# A minibinder against a helical face of dephospho-CoA kinase

The binder covered a mostly helical surface of dephospho-CoA kinase from Bacillota, where aromatic and aliphatic side chains lay among lysines and an arginine.

Target sequence: MKIYITGSVASGKSTLARRISQITKIPCYHLDEVVHIPAPEEASGNKKRPIEERDALFHDILNSPDYVMEDAGRVCFAEGMHQADIVILLEIPLFIRKKRIITRWLKQKTGLEKCIYKPTFSMLRAMFQWVGDYDSGADGTKALAAQFDEKKVVLHNNKEIKVYLKTLSDNPSHKSTKEERET

Starting 67-residue minibinder: MDFSNYSKEELKELVSRFIDRYLDGDDESVYELSDREWAYYVDALAYFFGIDPEEFYDFLSENFLRV

Predicted structure:
Amino acid sequence: MKIYITGSVASGKSTLARRISQITKIPCYHLDEVVHIPAPEEASGNKKRPIEERDALFHDILNSPDYVMEDAGRVCFAEGMHQADIVILLEIPLFIRKKRIITRWLKQKTGLEKCIYKPTFSMLRAMFQWVGDYDSGADGTKALAAQFDEKKVVLHNNKEIKVYLKTLSDNPSHKSTKEERET
Amino acid sequence: MDFSNYSKEELKELVSRFIDRYLDGDDESVYELSDREWAYYVDALAYFFGIDPEEFYDFLSENFLRV
Repeated sequence: MKIYITGSVASGKSTLARRISQITKIPCYHLDEVVHIPAPEEASGNKKRPIEERDALFHDILNSPDYVMEDAGRVCFAEGMHQADIVILLEIPLFIRKKRIITRWLKQKTGLEKCIYKPTFSMLRAMFQWVGDYDSGADGTKALAAQFDEKKVVLHNNKEIKVYLKTLSDNPSHKSTKEERET
Repeated sequence: MDFSNYSKEELKELVSRFIDRYLDGDDESVYELSDREWAYYVDALAYFFGIDPEEFYDFLSENFLRV
């Protein structure tokens, strides 16, 4: 089974992808890791992978028998949506995403959460502008996901996410892939 | 308000209480803090992070819905 998860920054895409992977035993792929490689010498802690290498890695994931992908809705990864059996769109309210951003920033500022770089107030303001770009539609993610209405699942909050995950856990057909290897 | 007497651990606990009381939850209508308590936390956080208190208050007020 092929699942593609998308939504705004701070919508919880990565967490949802990992939880679905744990429940279904389907491999999880965070496409930010296909775009970027670790670069501790860079201020951001990473650098962009060459496009040909990025596309080769993405193609390898597409050729897998199953996947759980998550991405911010990059056009270069749209084939992952086309091949997916389910497209999950996280439509988390703006005020909740803003709360998540500032909560993480506060934790990083005080050392309650590890941070590679020093979180600044100007970085916090920049992140709030970026979430606004998603809501205005300027980032294009909503428009791309709209092409898949027949297989699209829209989740608006943690309650809906919990209900969805419980449905996956309670459905034996998702776990009844006759798994014959155990090591 | 005299924040100079706070230890680093007291600051972390204050931040944790602010998160739990104001930022936790999935809805925008829940305010467990009075206007006075809100102003106290904003002033304390601005002091500890070296941010102008009025700038920080304006930022938070513009970006979070209040009753």

Binder helices 1 and 3 met the target around Leu106, helix 2 reached target Phe95, and helix 4 lay across target Trp105, Phe121 and Phe128. All structures, and the effect of each change on binding, were computed rather than measured.

## Helix 2, helix 1 and the loop before helix 4

Round 1 changed binder Glu28 to Arg, and the variant was predicted to bind about as well as the starting design. Both side chains rested against target Phe95, so charge seemed to matter little here. Binder Asn63 gained a backbone hydrogen bond to target Lys98 and binder Val67 reached Phe95, without net benefit. Glu28 stayed.

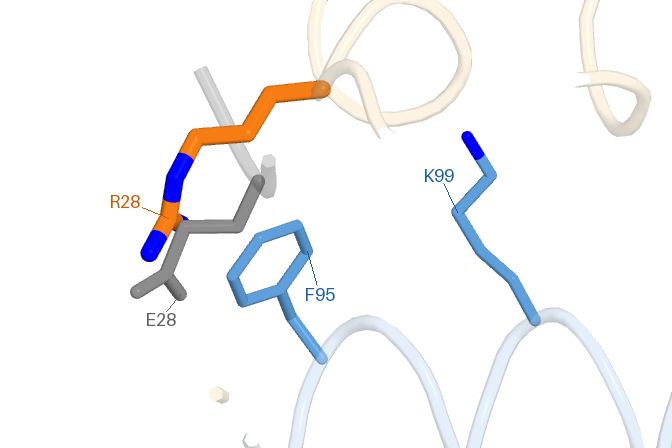
Binder Glu28 to Arg near target Phe95 and Lys99, with the old side chain gray, the new one orange and target residues blue. Here and below, any dashes link polar atoms that lie close in one sampled model; the description keeps to bonds found in a majority of the models.

In round 2, with binder Ile19 to Thr, the modelled complex seemed far more loosely bound. Ile19 had nestled against target Thr103, Leu106 and Lys107, whereas the variant could not be placed reliably. Threonine is also branched, but smaller and polar, and probably covered this patch poorly. Ile19 was retained.

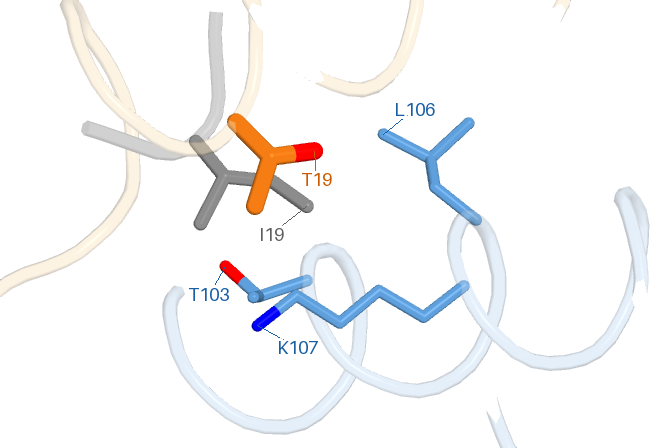
Binder Ile19 to Thr beside target Thr103, Leu106 and Lys107.

Round 3, binder Glu28 to Asp, left predicted affinity essentially intact. The shorter side chain only grazed target Phe95 and Lys99. With arginine also tolerated, position 28 appeared to contribute little, and the starting design stood.

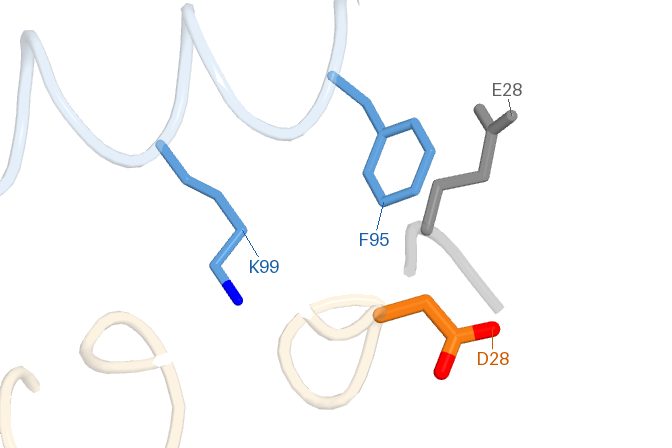
Binder Glu28 to Asp near target Phe95 and Lys99.

Round 4 changed binder Ile51 to Arg, and the predicted interaction suffered badly. This loop residue had sat against target Trp105 and Phe121; with arginine, no dependable arrangement emerged. A long, charged side chain was probably a poor substitute for a compact, oily one against those rings. The change was dropped.

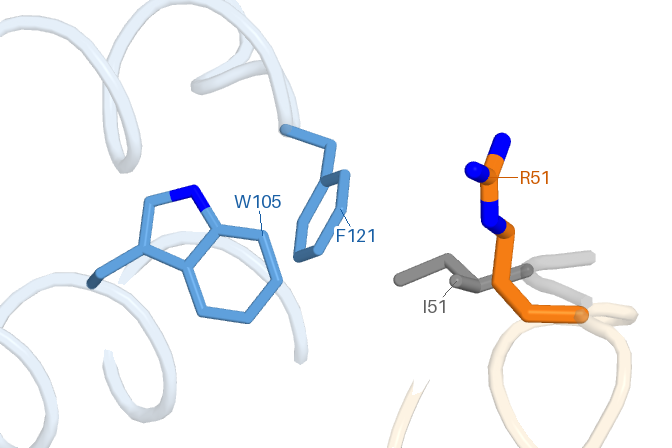
Binder Ile51 to Arg beside target Trp105 and Phe121.

In round 5, binder Val30 to Phe produced a predicted gain in binding. Valine had made no lasting target contact, but the larger ring reached target Phe95, plausibly burying more nonpolar surface. Binder Glu28 left Phe95, and the backbone hydrogen bond from binder Asp27 to target Lys99 disappeared, while one formed between binder Asn63 and target Lys98. This became the best design so far.

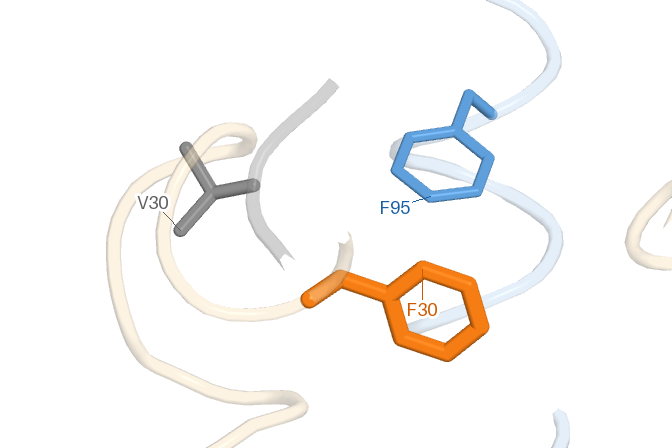
Binder Val30 to Phe beside target Phe95, with the old binder laid onto the new pose.

## Helices 4 and 1

Round 6 changed binder Asn63 to Lys, giving a variant predicted to bind more strongly than the best design so far. Both residues made a backbone hydrogen bond to target Lys98 and leaned on target Phe128. Lysine's longer hydrocarbon stem may have suited the ring, but the unchanged contacts did not explain the gain. Lys63 was carried forward.

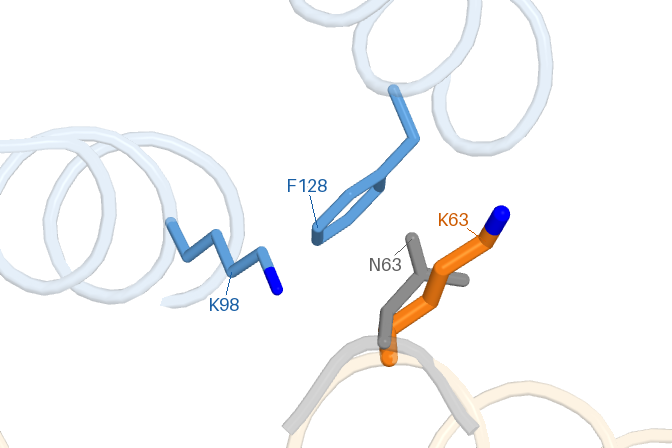
Binder Asn63 to Lys beside target Lys98 and Phe128.

With binder Lys8 to Arg in round 7, the modelled complex seemed about as tightly bound as before. Neither residue in this helix 1 position engaged the target consistently, and the positive charge was preserved. Lys8 stayed.

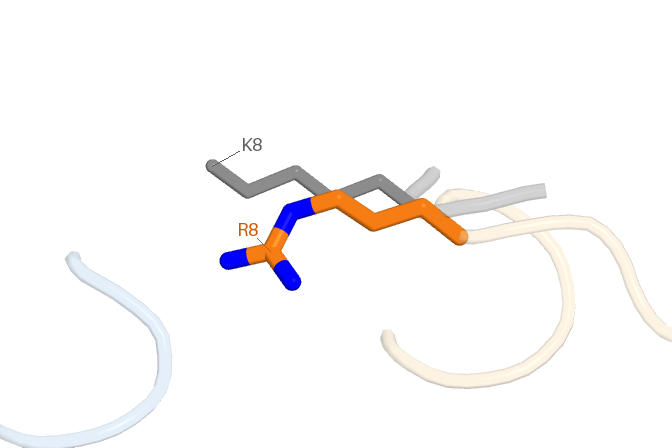
Binder Lys8 to Arg, with no target residue close enough to be drawn.

Round 8, binder Phe18 to Tyr, severely compromised predicted affinity. Phe18 had pressed against target Leu106, and the variant's position on the target became uncertain. Tyrosine adds only a hydroxyl, which may have lacked room or a hydrogen-bonding partner in these nonpolar surroundings. Phe18 was kept.

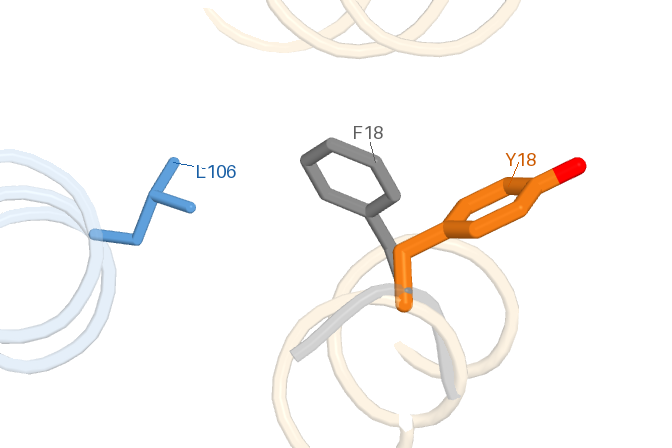
Binder Phe18 to Tyr beside target Leu106.

Round 9 changed binder Leu60 to Asn, and the computed interaction deteriorated sharply. Leu60 had only brushed target Ile102 and Leu124, yet the variant had no convincing placement. Such light contacts hardly explained the loss; perhaps leucine also supported helix 4 within the binder, a role ill suited to a polar amide. Leu60 remained.

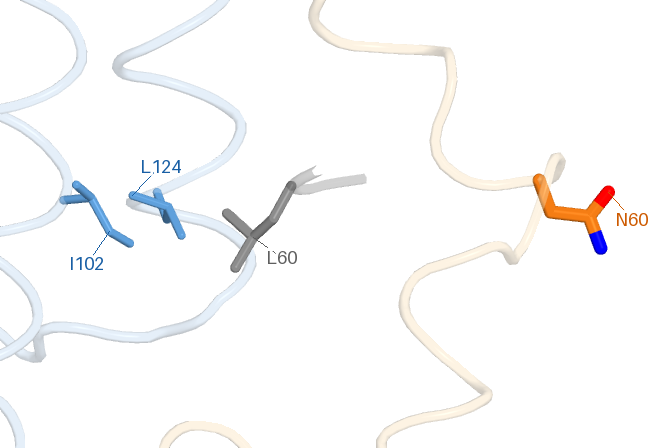
Binder Leu60 to Asn near target Ile102 and Leu124, with the variant laid onto the earlier design's pose.

## Helix 3 and the surrounding contacts

Round 10 combined binder Phe48 to Leu with Glu54 to Asp and produced a gain in predicted binding. Phe48 had had no persistent target contact, while Leu48 lightly touched target Thr110. Position 54 made no lasting contact in either form. Binder Val15 also settled against target Leu106, suggesting a subtle improvement in fit, though neither change could be credited alone. Both entered the best design so far.

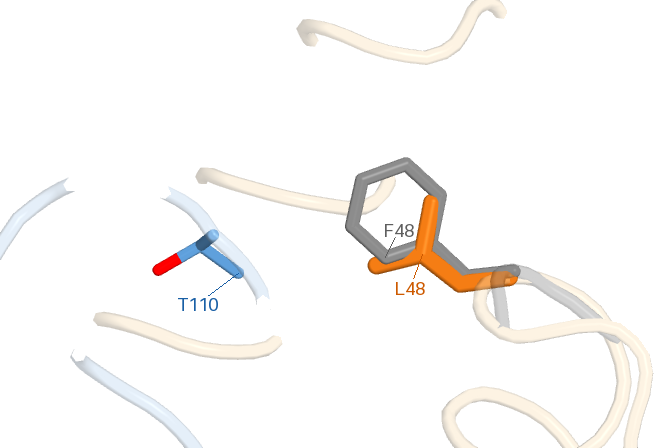
Binder Phe48 to Leu near target Thr110.

Round 11 paired binder Asp24 to Met with Phe49 to Leu, and the variant was predicted to be a far weaker binder. Asp24 had formed a salt bridge with target Lys107, and Phe49 had spanned target Trp105, Leu106, Lys109 and Thr110. The variant could not be docked with confidence. Losing either the charge or the broad ring might have been responsible, and neither change was kept.

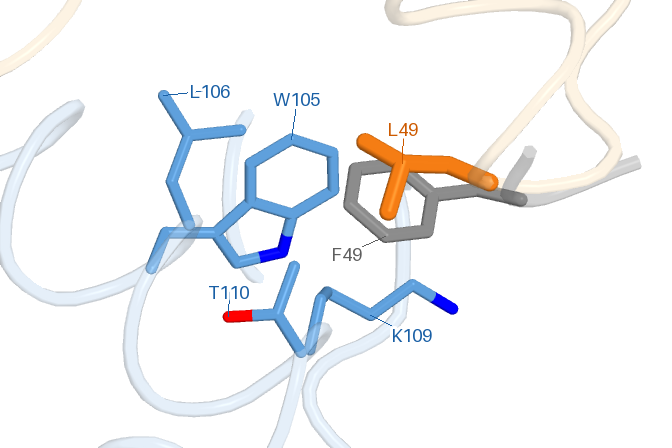
Binder Phe49 to Leu beside target Trp105, Leu106, Lys109 and Thr110.

In round 12, with binder Ile19 to Glu and Phe56 to Glu, the modelled complex seemed much looser. Ile19 had lain against target Leu106 and Lys107, and Phe56 against target Trp105 and Phe121. No trustworthy binding geometry remained. Burying carboxylates is costly, and nearby Lys107 apparently could not compensate, although the effects of the two changes could not be separated. Both were discarded.

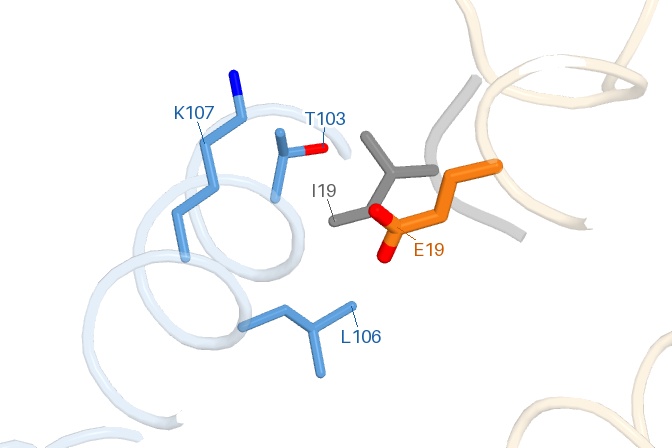
Binder Ile19 to Glu near target Thr103, Leu106 and Lys107, with the variant laid onto the earlier design's pose.

Round 13, binder Leu45 to Gln together with Lys63 to Arg, left predicted affinity about the same. Gln45 still met target Leu106, and Arg63 preserved the backbone hydrogen bond to target Lys98 and the contact with Phe128. Binder Leu23 additionally reached target Lys99 and Thr103. Both replacements seemed long enough to do the old jobs, though opposing effects could have cancelled. Neither was adopted.

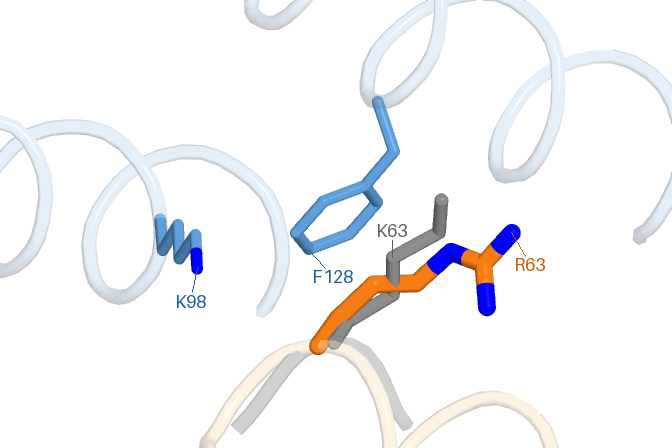
Binder Lys63 to Arg beside target Lys98 and Phe128.

Round 14 changed binder Leu45 to Val, and the predicted interaction suffered. Valine still touched target Leu106, but other contacts shifted. Binder Val15 left Leu106, binder Leu23 left target Ile102, and binder Asp27 left target Phe95. Binder Leu23 and Asp24 instead met target Thr103, and Leu23 made a backbone hydrogen bond to target Lys99. Since glutamine had been tolerated alongside Arg63, valine's short, branched shape seemed the likely problem. Leu45 stayed.

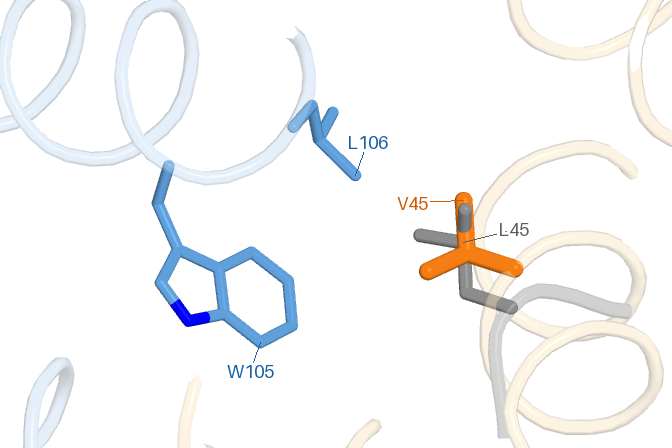
Binder Leu45 to Val near target Trp105 and Leu106.

## The patches around target Leu106 and Phe128

Round 15 introduced binder Ile19 to Thr again, now into the best design so far, and produced a large loss in predicted binding. Isoleucine had contacted target Leu106 and Lys107; with threonine, the placement was once more unreliable. Gains elsewhere had apparently not relieved the need for nonpolar bulk here, and Ile19 was kept.

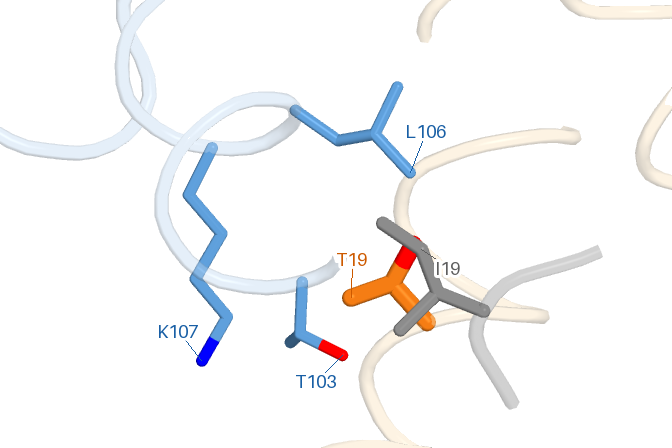
Binder Ile19 to Thr near target Thr103, Leu106 and Lys107.

Round 16 changed binder Phe59 to Ile, and the variant was expected to bind far more weakly. The ring had sat among target Phe121, Leu124, Arg125 and Phe128, while the isoleucine variant found no well-defined position. Hydrophobicity alone seemed insufficient without the ring's breadth. The change was rejected.

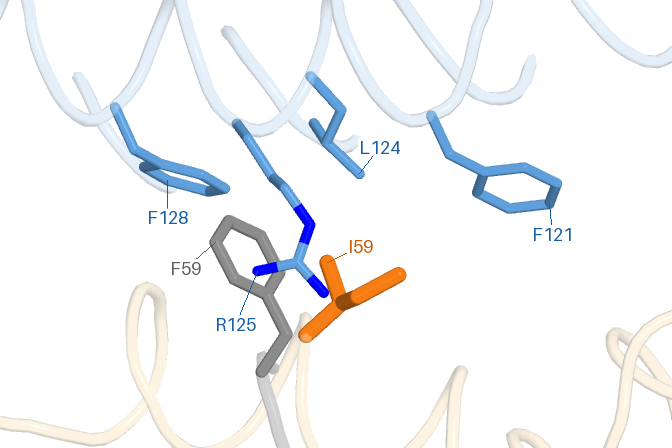
Binder Phe59 to Ile among target Phe121, Leu124, Arg125 and Phe128.

With binder Phe59 to Leu in round 17, the modelled complex seemed far less tightly bound. Leucine retained target Phe121, Leu124 and Arg125 but missed Phe128, which binder Phe64 also lost. Binder Val15 left target Leu106 and binder Asp27 left target Phe95, while binder Leu23 gained target Thr103. Together with the isoleucine result, this suggested that the site needed a large, flat side chain. Phe59 stayed.

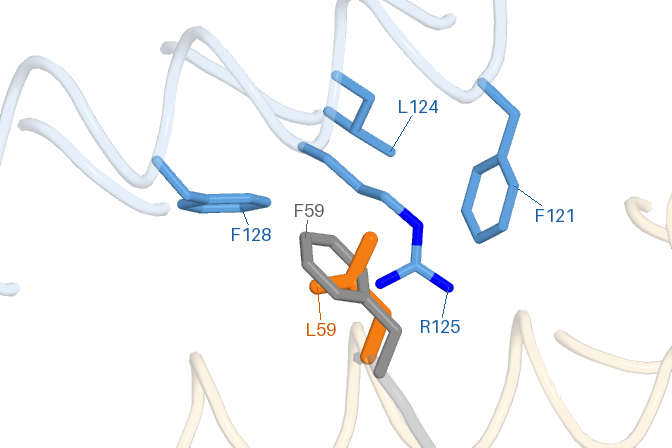
Binder Phe59 to Leu among target Phe121, Leu124, Arg125 and Phe128.

## The whole interface

The best design overall came from round 10 and carried Val30 to Phe, Phe48 to Leu, Glu54 to Asp and Asn63 to Lys. It was predicted to bind far better than the starting design, with a confidently modelled interface.

Final sequence: MDFSNYSKEELKELVSRFIDRYLDGDDESFYELSDREWAYYVDALAYLFGIDPDEFYDFLSEKFLRV

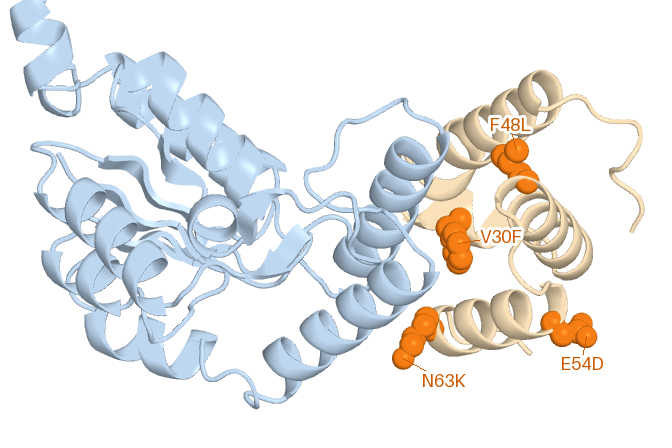
The whole final complex, with the target pale blue, the binder pale orange and side chains that differ from the start as orange spheres.

The predictions favored close nonpolar coverage of the target's helices. Around target Leu106, that meant binder Phe18, Ile19 and a leucine-length side chain at 45. Target Trp105 and Phe121 were served by binder Ile51 and Phe56, with binder Phe49 spanning Trp105 and Leu106, although Phe49 and Phe56 were altered only in paired changes. Binder position 59 called for an aromatic ring reaching target Phe128, with a leucine next door at 60.

Toward the edges, the predictions favored phenylalanine at binder position 30 against target Phe95, and lysine, or possibly arginine, at 63. Binder Asp24, Asp27 and Glu55 formed salt bridges with target Lys107, Lys99 and Arg125, respectively, though their individual worth was untested. Binder positions 8 and 28 tolerated the charged replacements tried. The changes to avoid, by these predictions, were polar or charged residues at binder positions 19, 51 and 60, a hydroxyl on Phe18, valine at 45, and a smaller aliphatic side chain in place of Phe59.